# Mutating a minibinder against a DjlA N-terminal domain protein

The target was the co-chaperone DjlA N-terminal domain-containing protein from a BD1-7 clade bacterium.

Target sequence: MIKAIQQFFEQSLTSTSPHSEDELNLATAALLVEVMVADDHGGELERAQLIKLLEKEFAVDVDHVEELLTHAEASVKESNDLYQFTRQINDNFQYPEKTHLIEALWRIAYADGRLDKYEEYTIRKISELLYVHHNDFIKAKITARSSND

Starting binder sequence: SEEELKRRLRELVEELFRKLPGLSERQKREVRRALERYLEVRTSAGRREVIEQLRRVLGLPEQPVRNFLRGFNFFKVMMARKAREEARARRRAQ

In silico complex, binder last:
Amino acid sequence: MIKAIQQFFEQSLTSTSPHSEDELNLATAALLVEVMVADDHGGELERAQLIKLLEKEFAVDVDHVEELLTHAEASVKESNDLYQFTRQINDNFQYPEKTHLIEALWRIAYADGRLDKYEEYTIRKISELLYVHHNDFIKAKITARSSND
Amino acid sequence: SEEELKRRLRELVEELFRKLPGLSERQKREVRRALERYLEVRTSAGRREVIEQLRRVLGLPEQPVRNFLRGFNFFKVMMARKAREEARARRRAQ
Repeated sequence: MIKAIQQFFEQSLTSTSPHSEDELNLATAALLVEVMVADDHGGELERAQLIKLLEKEFAVDVDHVEELLTHAEASVKESNDLYQFTRQINDNFQYPEKTHLIEALWRIAYADGRLDKYEEYTIRKISELLYVHHNDFIKAKITARSSND
Repeated sequence: SEEELKRRLRELVEELFRKLPGLSERQKREVRRALERYLEVRTSAGRREVIEQLRRVLGLPEQPVRNFLRGFNFFKVMMARKAREEARARRRAQ
């Protein structure tokens, strides 16, 4: 863990890839929204959990998280193509951040204690587009189910 | 606990200083202060202040500093999750 952490920070400090933090945050939020709305059971509870998740775990500023989520919801409605979002994640996230995102997607899917088949399909599709290994996809699912107590 | 998480994050920061040569003791103090503020701050304005302080102290463009802070937050989240998982494992083993 310490060696992986050191490598992670060294790569972060040497990155020269230009990107908008707003575009990365939008992509992150949009992927979470894709799962939240997948079964038509997204409600105020799931939305509140998404806001908390974005602020606490993806470092989205508390004073901007509602606006970000509103934009993400609009973007998801306007597009059927996950690629625009997963491309931003692939360009900017290191692998451990990707597996953390997959776990977050599972946590949203388990939020009401039920897992719909379409939610599972959506998370699998996102995981494949992010090049997350099957073992880590499954581990993220198991971890998310356990942590939604 | 929050205090234990902060202690572990300070240990992480000290290990990073060992791997990032060329920082003066003054620069290290300023980075520690900035990161401690980052843990408390939640607003856009507060986070911009931390970014600017780190950018000035480290002599880096804004983007590497933002990447570093995203990484710092990510490891904060992972350490908190690991501590929660360890606590659950201890309860189940009782």

All structures and binding effects described here were computed, and none has been tested by experiment.

## 1. R18E

R18E was predicted to bind more tightly than the starting design and became the parent sequence. Neither arginine nor glutamate at this position in binder helix 1 made a lasting contact with the target. Elsewhere, binder N67 gained a hydrogen bond to the backbone of target S12. The charge reversal may have acted indirectly, but the local contacts did not explain the improvement.

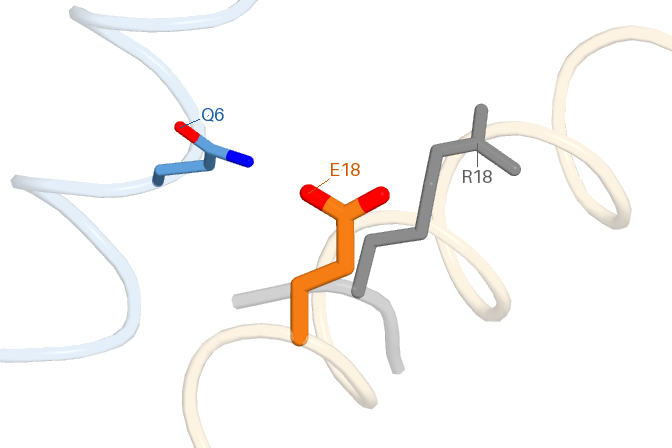
R18E is shown near target Q6, with the old side chain in gray, the new one in orange and target residues in blue. Each close-up shows one of several predicted models, with close polar atoms joined by dashes; the description keeps to bonds found in a majority of the models.

## 2. F74Q

F74Q was far inferior to the parent sequence by the score and was dropped. In binder helix 4, F74 had nestled among target F8, P96, E97 and H100. With glutamine there, the binder could not be placed reliably on the target. A flexible, polar amide was probably a poor substitute for the broad nonpolar face of the ring.

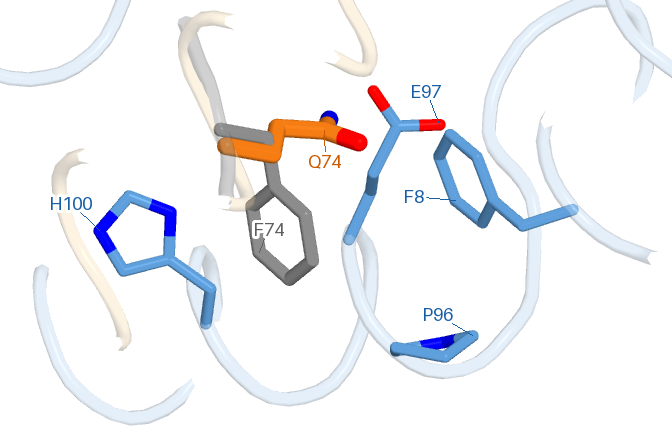
F74Q is laid onto the earlier design's pose, with target F8, P96, E97 and H100.

## 3. R47A+P64R

The pair R47A+P64R was computed to be highly unfavorable, and neither mutation was kept. R47, in binder helix 3, had formed a salt bridge with target D61 and a hydrogen bond to the backbone of target A59. P64, in binder helix 4, had rested against target L13.

The mutant yielded no dependable model of the complex. Alanine cannot supply the polar bonds of arginine, and a long charged side chain may suit a leucine neighbor less well than proline does. Either mutation, or both, could have been responsible.

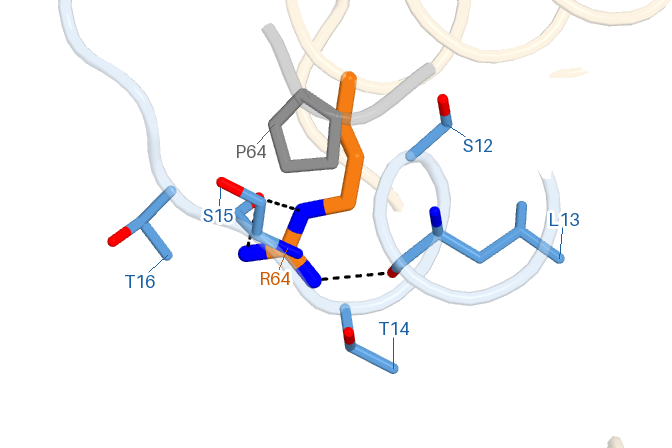
P64R is shown with target S12, L13, T14, S15 and T16.

## 4. F74S

With F74S, the binder was predicted to bind much more weakly, so the parent sequence stayed. Its position on the target again became uncertain. Serine is too short to span the space between target F8, P96, E97 and H100. Since both a small and a longer polar side chain had fared badly, the site appeared to need nonpolar bulk.

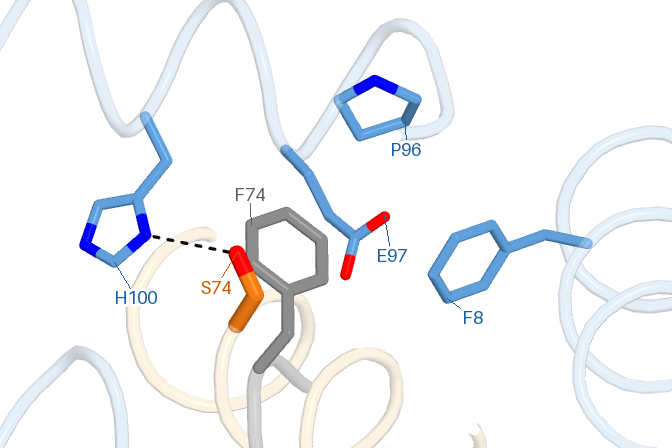
F74S is shown with target F8, P96, E97 and H100.

## 5. E15Y

E15Y was inferior by the score and was not retained. In binder helix 1, glutamate had touched target I2 and hydrogen-bonded to target Q6. Tyrosine instead lay against target Q6 and E10, with a hydrogen bond to E10.

Farther away, binder S44 gained a hydrogen bond to target D63, and binder R81 settled against target E103. However, binder K19, Q63 and P64 lost their packing with target Q6, H19 and L13, respectively. The new contacts apparently did not repay those surrendered.

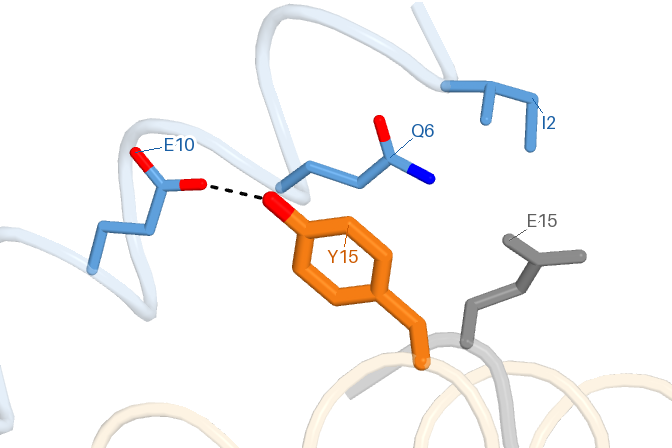
E15Y is shown with target I2, Q6 and E10.

## 6. R66N

R66N was computed to be roughly neutral, leaving the parent sequence unchanged. The arginine in binder helix 4 had only grazed target E21 in the parent model. Asparagine made fuller contact with that residue, and the hydrogen bond from binder S44 to target D63 appeared again. A positive charge at position 66 therefore seemed dispensable, despite the acidic neighbor.

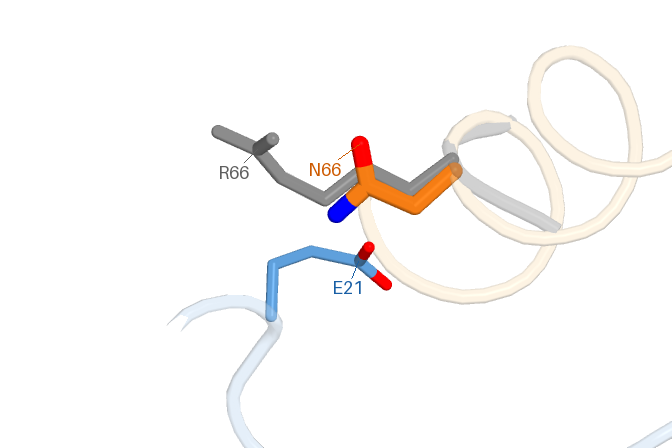
R66N is shown with target E21.

## 7. G71K

The G71K mutant was predicted to bind more weakly and was set aside. Glycine, in binder helix 4, had made only marginal contact with target F8 and F9. Lysine reached target F8, F9, S12 and Q94 and hydrogen-bonded to Q94. Binder S44 gained its bond to target D63, while binder N67 lost its bond to the backbone of target S12.

More contact did not mean a better design. A long, charged side chain may have crowded a spot where glycine let the helix approach two aromatic rings closely.

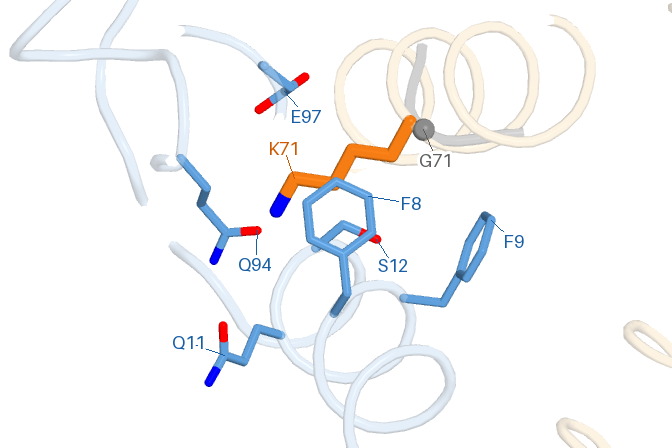
G71K is shown with target F8, F9, Q11, S12, Q94 and E97.

## 8. L16K+R66K

By the score, L16K+R66K was far inferior, and both mutations were discarded. L16, in binder helix 1, had leaned on target F9, whereas binder R66 had scarcely reached target E21. No trustworthy binding arrangement emerged for the mutant.

Placing a charge against the F9 ring was the likelier cause, because position 66 had already tolerated asparagine. That remained an inference, as neither lysine was tried alone.

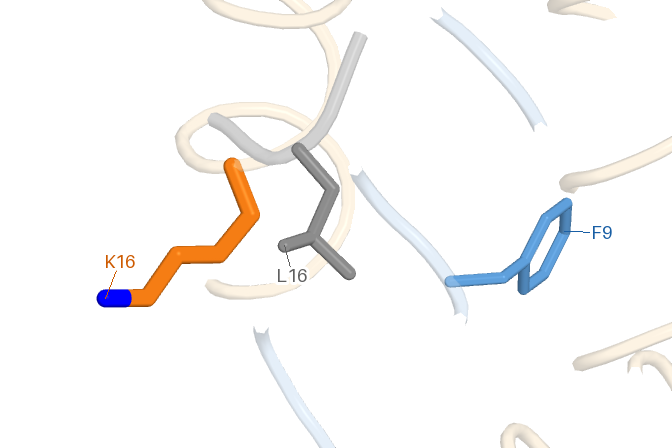
L16K is shown with target F9.

## 9. N73H

N73H was computed to be favorable and joined R18E in the parent sequence. Asparagine, in binder helix 4, had contacted target A59. Histidine preserved that contact and added a hydrogen bond to the backbone of target K56. Its larger ring plausibly carried a hydrogen-bonding nitrogen within reach of the main chain. The improvement came even though binder Q63 lost its hydrogen bond and packing with target H19 in this model.

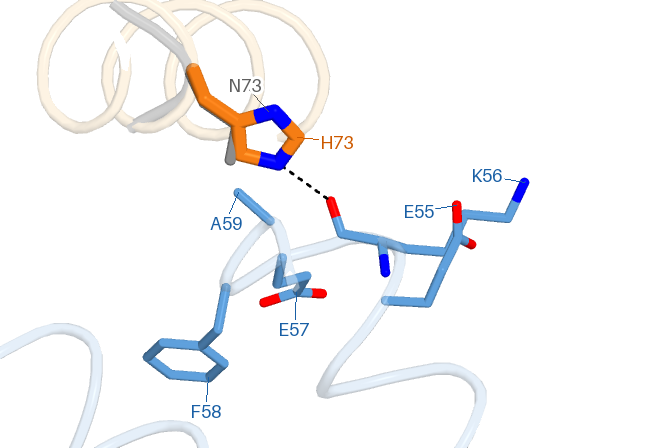
N73H is shown with target E55, K56, E57, F58 and A59.

## 10. K19Q+F72Y

K19Q+F72Y was predicted to bind more tightly, and both mutations entered the parent sequence. In binder helix 1, K19 had touched target Q6 and E10, and glutamine kept only the Q6 contact. In binder helix 4, phenylalanine and tyrosine at position 72 both merely brushed target F9.

Binder L12 also lost contact with target I5 and F9, and binder R47 no longer lay against target A59. These changes offered no clear reason for the gain, and neither mutation could be credited separately.

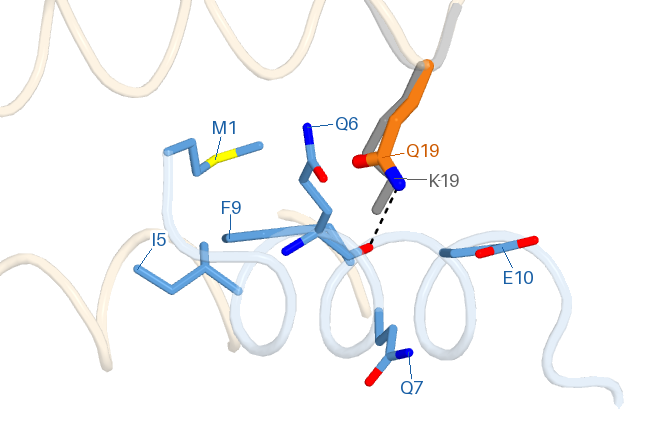
K19Q is shown with target M1, I5, Q6, Q7, F9 and E10.

## 11. F74L

F74L proved far inferior by the score, so phenylalanine remained. Leucine still touched target P96, E97 and H100 but no longer reached target F8. Binder L12 regained contact with target F9, while binder M78 parted from target H100 and binder T43 from target D63.

Nonpolar character alone was evidently insufficient. Taken together, the glutamine, serine and leucine mutants suggested that this site required the size and flat shape of an aromatic ring.

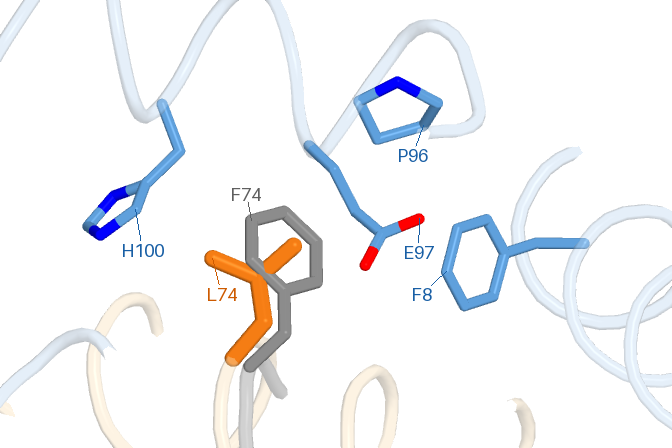
F74L is shown with target F8, P96, E97 and H100.

## 12. F75L+R81Y

Much weaker binding was predicted for F75L+R81Y, which was not carried forward. Both positions lay in binder helix 4. F75 had covered target I5, F8 and F9, but leucine missed F8. R81 had formed a salt bridge with target E103, albeit close to the like charge of target R107. Tyrosine made only glancing contact with either.

Contacts around binder helix 3 shifted too. Binder S44 moved its hydrogen bonding from target D63 to D61, and binder R47 lost its salt bridge with D61. The missing F8 contact echoed F74L, but its cost could not be separated from that of the lost salt bridges.

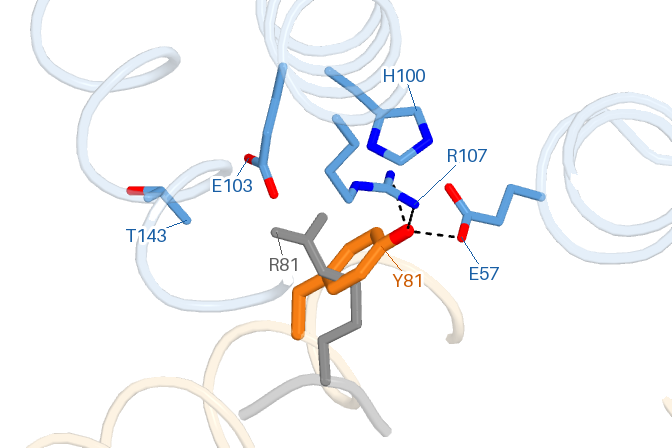
R81Y is shown with target E57, H100, E103, R107 and T143.

## 13. V77R

V77R was computed to be strongly unfavorable and was dropped. Valine, in binder helix 4, had sat against target E57. Although arginine could in principle pair with that glutamate, the model no longer settled on a credible complex. The space probably suited a compact nonpolar side chain better than a long charged one.

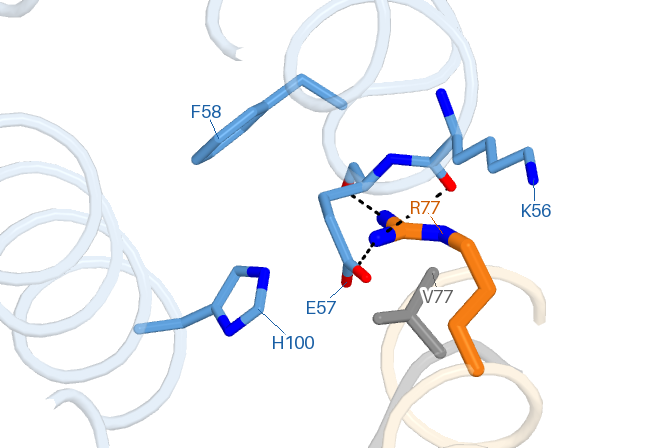
V77R is shown with target K56, E57, F58 and H100.

## 14. P64F

The parent sequence was retained over P64F, which was predicted to bind more weakly. Binder P64 had contacted target L13, whereas phenylalanine lay against target T16. Binder L12 and L20 gained contacts with target F9 and L13, respectively, and binder S44 bonded to target D63.

Against those gains, binder T43 lost contact with D63, and binder R47 and N67 lost their hydrogen bonds to the backbone of target A59 and S12. The bulkier ring may have shifted the binder, a reading also compatible with the earlier mutant containing P64R.

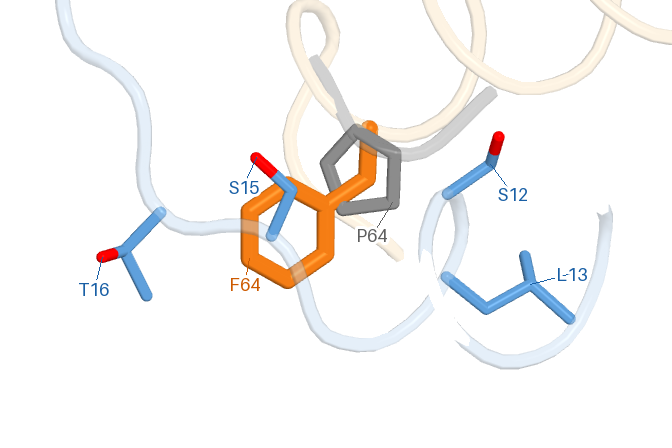
P64F is shown with target S12, L13, S15 and T16.

## 15. Y38M

Y38M was inferior by the score and was not adopted. Tyrosine, in binder helix 2, had lightly touched target A59, and methionine made no persistent target contact. Binder R47 lost its hydrogen bond to the A59 backbone and formed a salt bridge with target E21. Binder S44 and H73 gained contacts with target D63 and E57, respectively. The tyrosine may have helped position R47, giving it a larger role than its own faint contact implied.

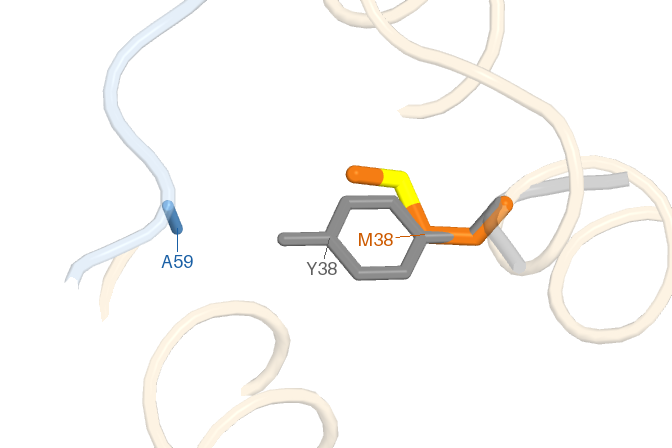
Y38M is shown with target A59.

## The final design and what the target favors

The best design carried R18E+K19Q+F72Y+N73H. It was far superior to the starting design by the score, and its interface was predicted with confidence.

Final binder sequence: SEEELKRRLRELVEELFEQLPGLSERQKREVRRALERYLEVRTSAGRREVIEQLRRVLGLPEQPVRNFLRGYHFFKVMMARKAREEARARRRAQ

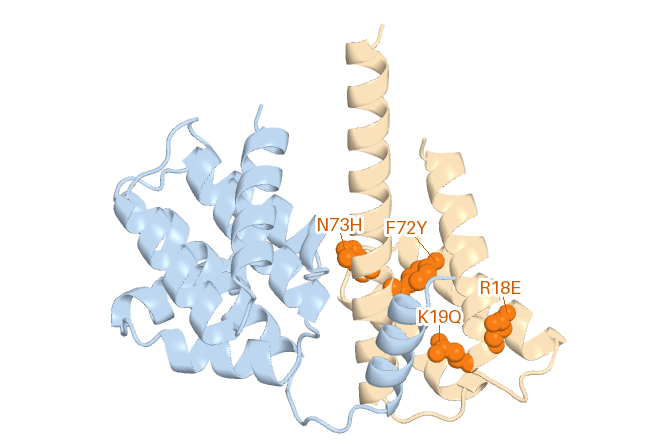
The whole final complex is shown with the target in pale blue, the binder in pale orange and the side chains that differ from the start as orange spheres.

The predictions favored a nonpolar core carried mainly by binder helix 4. The clearest preference was for phenylalanine at binder position 74, between target F8, P96, E97 and H100. Binder L16, F68 and F75 covered target F9, although none was mutated alone. Compact residues were preferred at binder positions 64, 71 and 77, where proline, glycine and valine were retained.

Around that core, the models favored hydrogen bonds to the target backbone, from binder H73 to K56, R47 to A59 and N67 to S12. Binder R42, R47, R70 and R81 formed salt bridges with target E55, D61, E97 and E103, respectively, though their individual worth was not isolated. The charge on binder R66 appeared optional, while glutamate at binder position 15 and tyrosine at 38 fared better than the replacements tried.

The predictions argued against shrinking the ring at position 74 or making that site polar, placing lysine beside target F8 and F9, and crowding the compact positions, even when a larger side chain offered extra contacts.